# Mutating a nanobody against a peptidylprolyl isomerase

The nanobody covers a pocket of aromatic and aliphatic side chains, and the loops and short helical stretches around it, on a peptidylprolyl isomerase from a Pseudobdellovibrionaceae bacterium.

Target sequence: MNQPFKVFHILVKHEYEAQDVIKKIHEGMSFTQAAIKFSTCSSARDGGALGSYKPGRFVETFDEAVTVMPMDTISPPIRTQFGFHIILKK

Starting nanobody: QVQLQESGGGLVQAGGSLRLSCAASGTIEGILLWGWYRQAPGKEREFVATISNVDDTDYADSVKGRFTISRDNAKNTVYLQMNSLKPEDTAVYYCAVSLFPARPRVESMDYWGQGTQVTVSS

Numbering runs sequentially along each chain, with no antibody scheme. All structures are predicted, and each effect comes from a computed assessment of the interface, not from an experiment.

At the start, the binder's CDR3 places P101 in the pocket, among target H9, L50, F58, F62, F82 and H85. CDR1 and CDR2 gather around target F82.

## Design 1: R103→S

What happens when a long, charged CDR3 side chain becomes small and polar?

Result: The predicted effect is strongly positive, and the mutation is carried forward. Arginine lies along target G56, F58, V59 and E60 and forms a salt bridge with D63. Serine gives these up, keeps the backbone hydrogen bond to target R57 and bonds to the G56 backbone, while binder S108 settles against R57. The loop may sit differently, but the contacts do not explain so large a gain.

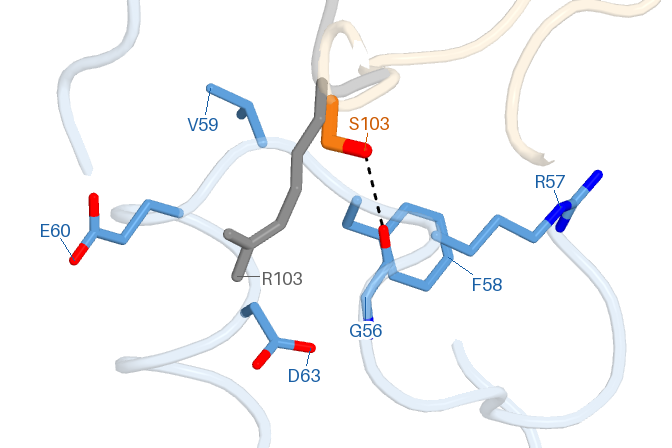
R103→S, with the old side chain gray, the new one orange, and target G56 to E60 and D63 blue. Only one of the repeated predictions is pictured each time, with dashes for its possible hydrogen bonds; only those that persist from model to model count as bonds in the text.

## Design 2: V54→L + D56→I + A102→Y

How does more nonpolar surface in CDR2 and CDR3 fare?

Result: Predicted binding is improved, and all three mutations are kept. Binder L54 rests on target Q81 and F82, and Y102 on target R57 and F58, residues their smaller predecessors only graze. Binder I56 meets target Q81 as aspartate does, without the charge. Fuller packing probably helps, though no single mutation can be credited.

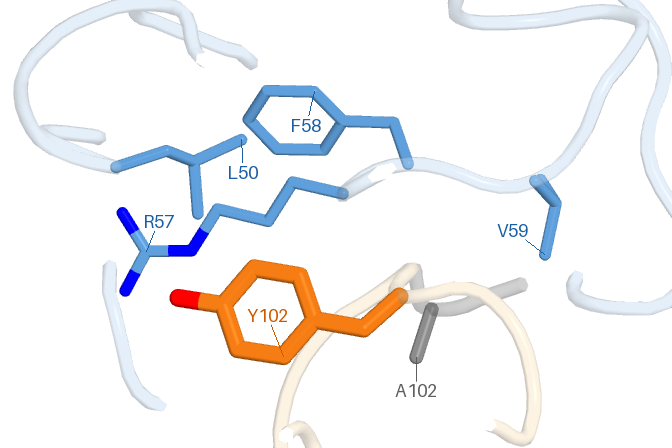
A102→Y beside target L50, R57, F58 and V59.

## Design 3: L99→F + S103→R

What if CDR3 gains a ring and regains its arginine?

Result: The pair is expected to enhance affinity, making this the best design so far. Phenylalanine, like leucine, contacts target S42. Arginine again lies along target G56, F58 and E60, and binder L54 now reaches target K13. Since removing arginine is favorable in design 1, either F99 outweighs its return or its new surroundings suit it better.

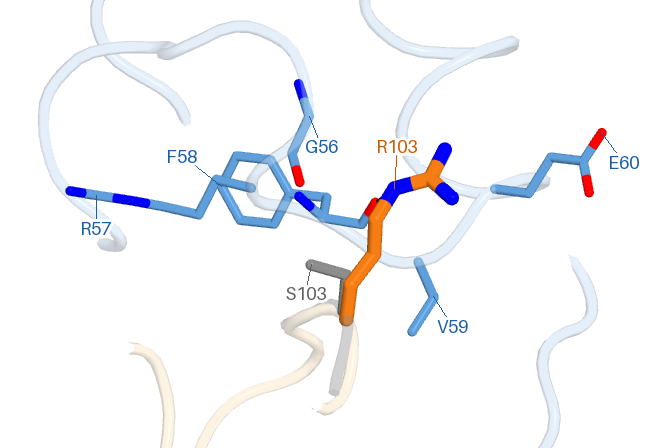
S103→R alongside target G56 to E60.

## Design 4: F99→T

What does a small, branched residue do at this CDR3 position?

Result: The mutation is predicted to be damaging and is dropped. Threonine only brushes target C41 and S42, and binder L54 loses target K13. It is probably too short to cover S42 as the ring does.

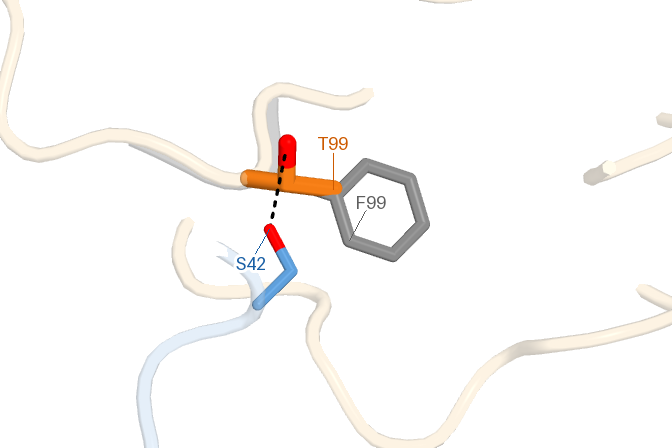
F99→T next to target S42.

## Design 5: S52→A

How much does this CDR2 hydroxyl matter?

Result: Its removal is predicted to be neutral, and S52 stays. Alanine loses the hydrogen bond to the target Q81 backbone but still fits against Q81 and F82, suggesting that the bond adds little.

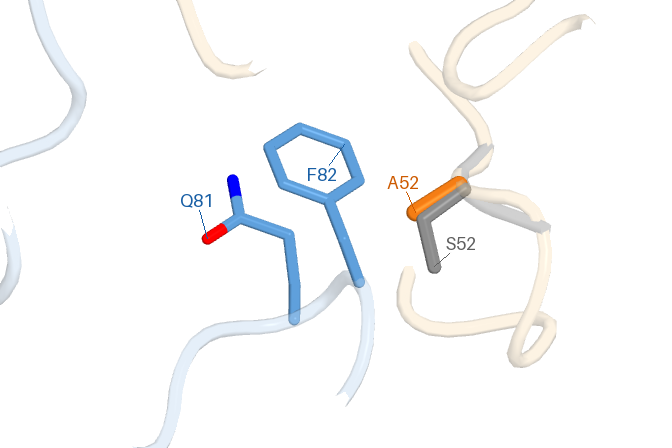
S52→A with target Q81 and F82.

## Design 6: I56→S

What follows from making this CDR2 residue small and polar?

Result: Predicted binding is essentially unchanged, so I56 remains. Both side chains contact target Q81, which apparently needs no hydrophobic partner here.

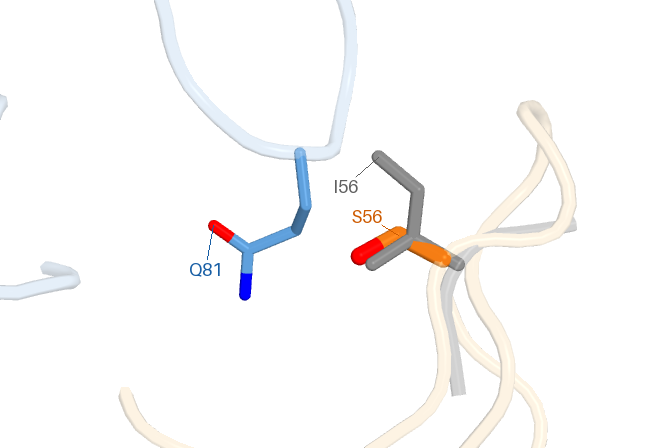
I56→S beside target Q81.

## Design 7: F99→W

How does a larger ring fare at binder position 99?

Result: Tryptophan is expected to reduce affinity and is not kept. Both rings lie against target S42, so the contacts leave the loss unexplained. The bulkier indole may be harder to accommodate.

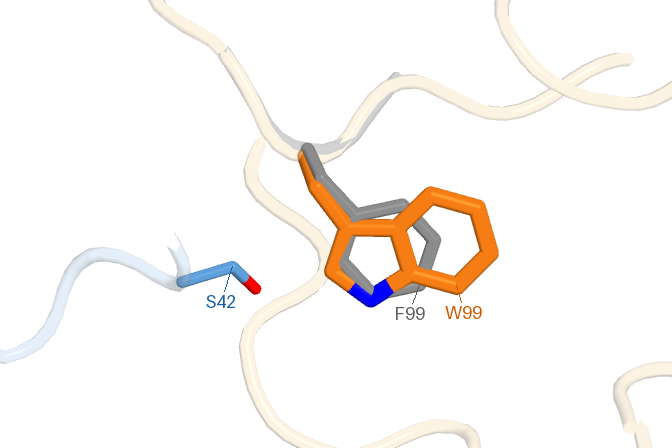
F99→W next to target S42.

## Design 8: F100→Y + Y102→F + R103→H

What does a different set of rings do to CDR3?

Result: The combination is predicted to be tolerated, and the best design so far stands. Binder residue 100 moves from target L50 to S42 and S43. F102 still covers target R57 and F58, suggesting that the tyrosine hydroxyl is dispensable. H103 keeps only the backbone bond to target R57.

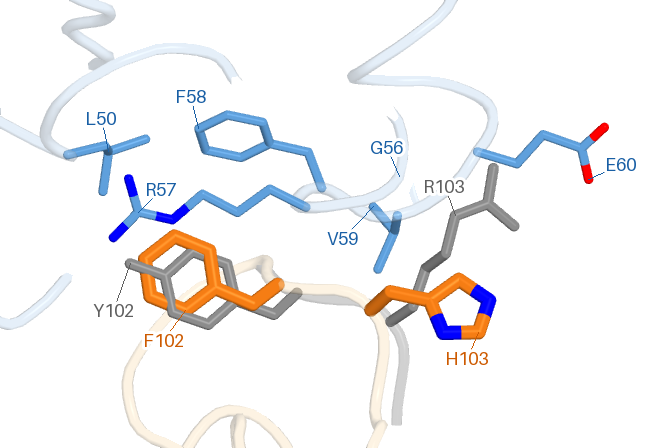
R103→H + Y102→F with target L50 and G56 to E60.

## Design 9: I56→L + R103→P

What if a conservative CDR2 swap accompanies a new CDR3 proline?

Result: The predicted effect is negative, and neither mutation is kept. Leucine preserves the contact with target Q81. Proline touches target F58 but loses the hydrogen bonds to the G56, R57 and F58 backbone. With its rigid ring and missing amide hydrogen, it is the likelier cause, although it is not tested alone.

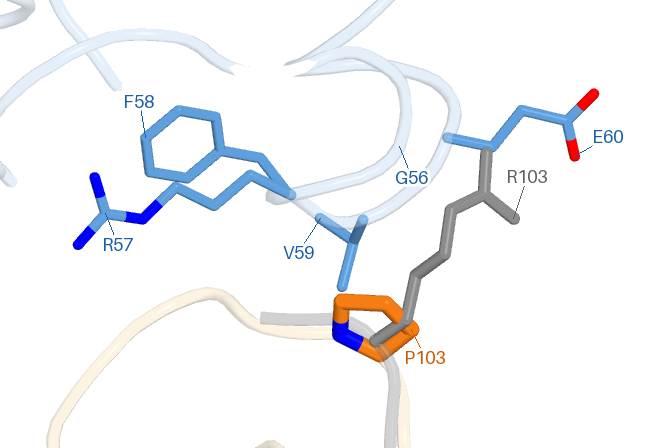
R103→P alongside target G56 to E60.

## Design 10: N53→A

What happens without this CDR2 amide?

Result: Predicted binding is reduced, so N53 stays. Asparagine both leans on target F82 and hydrogen-bonds to its backbone, whereas alanine makes no lasting contact. Either loss could account for the drop.

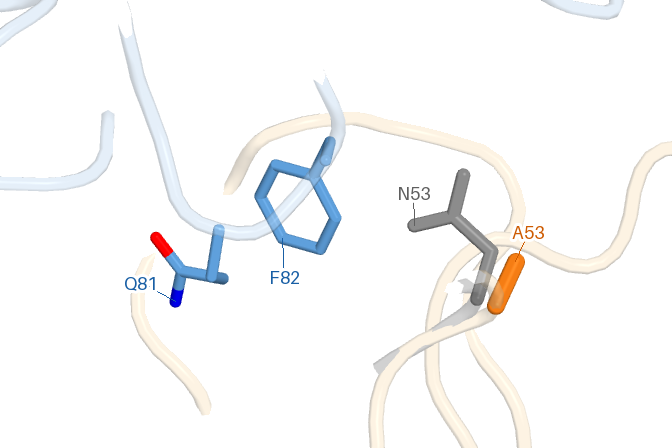
N53→A with target Q81 and F82.

## Design 11: S52→G + P101→L + Y102→K

How does the binder respond when its pocket residue, a neighbor and a CDR2 serine change together?

Result: The set is predicted to be severely deleterious and is discarded. The binder can no longer be placed reliably, so its new contacts are unknown. Beforehand, P101 fills the pocket and shares a backbone hydrogen bond with target V59, while Y102 covers target R57 and F58. Leucine may fit poorly, lysine may repel R57, and glycine may loosen CDR2, but these effects cannot be separated.

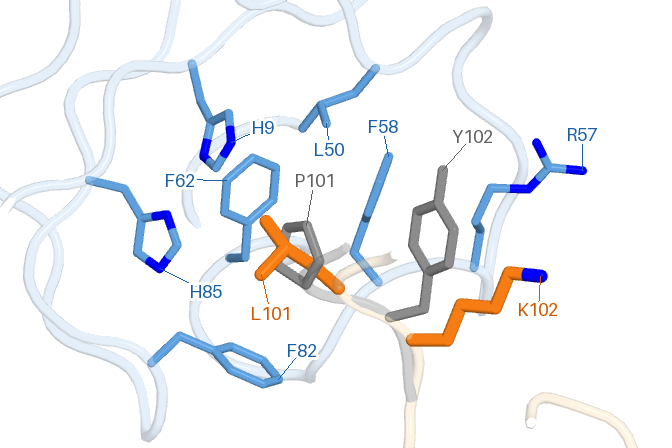
P101→L + Y102→K with target H9, L50, R57, F58, F62, F82 and H85.

## Design 12: N53→L

What does a nonpolar residue of about asparagine's size do here?

Result: Leucine is predicted to be damaging and is not adopted. It maintains contact with target F82 but cannot hydrogen-bond to that backbone through its side chain. Together with N53→A, this suggests that the polar bond is what counts.

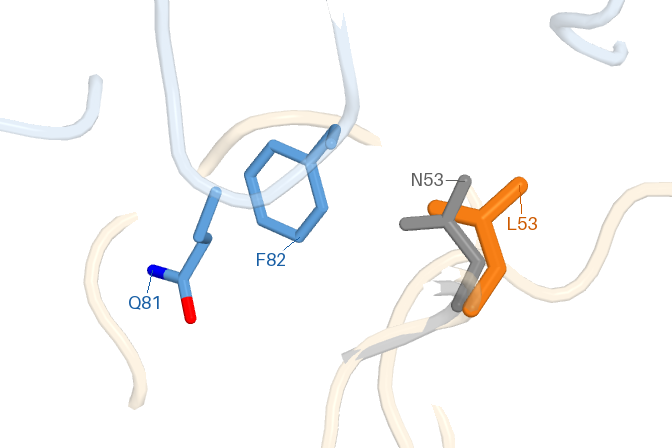
N53→L beside target Q81 and F82.

## Design 13: F99→Y + R103→Y

How do two more tyrosines in CDR3 fare?

Result: The predicted effect is neutral, and neither is carried forward. Y99 holds the contact with target S42. Y103 sheds arginine's other contacts but retains the backbone bond to target R57. Binder Y102 gains a hydrogen bond to the target L50 backbone while L54 loses target K13, so gains and losses may cancel.

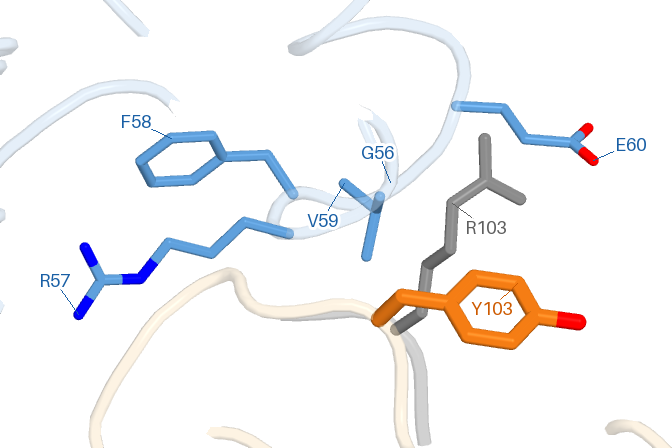
R103→Y alongside target G56 to E60.

## Design 14: L54→F + F99→L

What if CDR2 and CDR3 trade leucine and phenylalanine?

Result: The exchange is expected to reduce affinity and is dropped. F54 keeps target K13 and F82 but trades Q81 for G83, while L99 still meets target S42. A preference for a ring at 99 would agree with design 3, though the shift at 54 may also contribute.

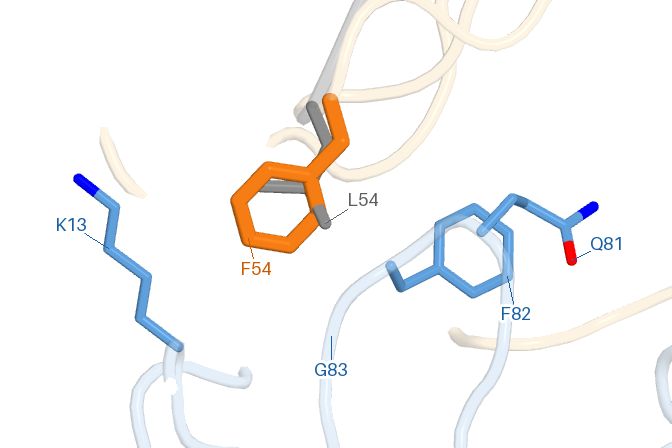
L54→F with target K13, Q81, F82 and G83.

## Design 15: G30→S + F99→Y + F100→G

What comes of adding two hydroxyls and removing a CDR3 ring?

Result: Predicted binding is about the same, leaving the best design so far in place. In CDR1, S30 makes fuller contact with target S42 than glycine does, while Y99 only skims it. G100 gives up target L50, so the ring at 100 appears dispensable, at least in this combination.

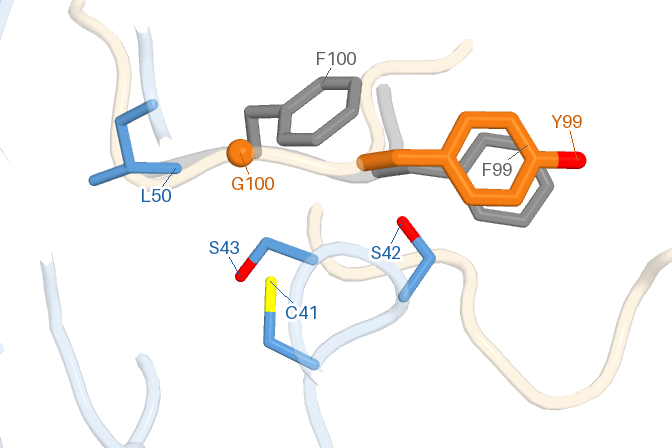
F100→G + F99→Y with target C41, S42, S43 and L50.

## Design 16: L32→Y + F100→N + P101→A

What happens when a CDR1 residue grows and two CDR3 residues shrink?

Result: The predicted effect is strongly negative, and the mutations are discarded. No dependable binding arrangement emerges. In the best design so far, L32 contacts target L11 and F82, F100 contacts target L50, and P101 occupies the pocket. Both severe losses replace P101, which implicates the proline without isolating it.

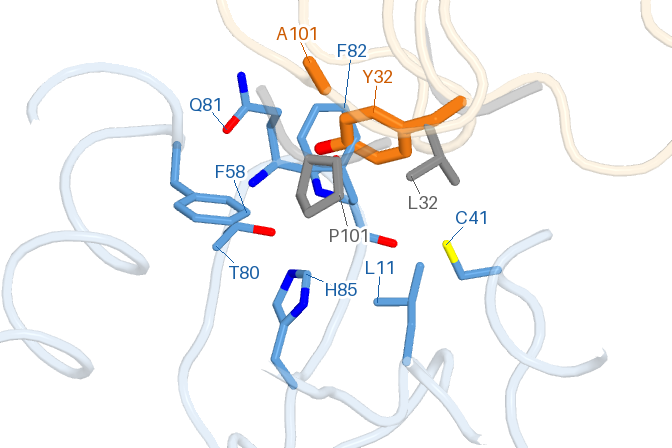
P101→A + L32→Y laid onto the earlier design's pose, with target residues including L11, F58, F82 and H85.

## The final design: V54→L + D56→I + L99→F + A102→Y

Design 3 is the best overall, with a confidently modelled interface and predicted binding greatly improved over the start.

Final sequence: QVQLQESGGGLVQAGGSLRLSCAASGTIEGILLWGWYRQAPGKEREFVATISNLDITDYADSVKGRFTISRDNAKNTVYLQMNSLKPEDTAVYYCAVSFFPYRPRVESMDYWGQGTQVTVSS

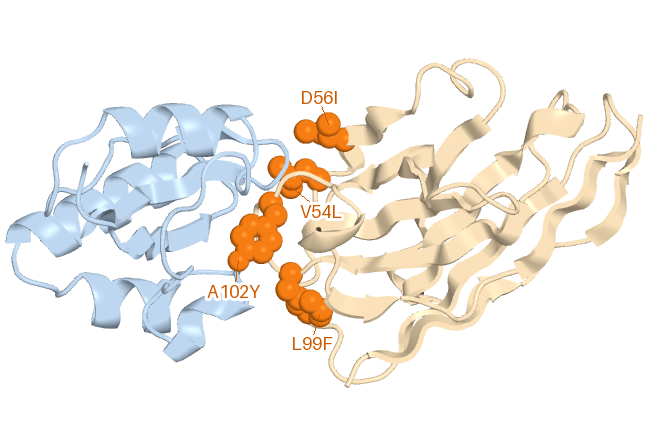
The final complex, with the target pale blue, the binder pale orange and side chains that differ from the start as orange spheres.

## What this target wants from a binder

The predictions favor proline at binder position 101 in the pocket and asparagine at 53, bonded to the target F82 backbone. Leucines at 32, 33 and 54 surround F82 in the favored design. They also favor a phenylalanine-sized ring at 99, against target S42, and apparently an aromatic residue at 102, over target R57 and F58. Binder position 103 accepts varied side chains that preserve its backbone bond to R57, and positions 52, 56 and 100 show some latitude.

The predictions argue against threonine or tryptophan at 99 and against losing the amide at 53. On the weaker evidence of combined mutations, they also disfavor proline at 103 and replacing P101.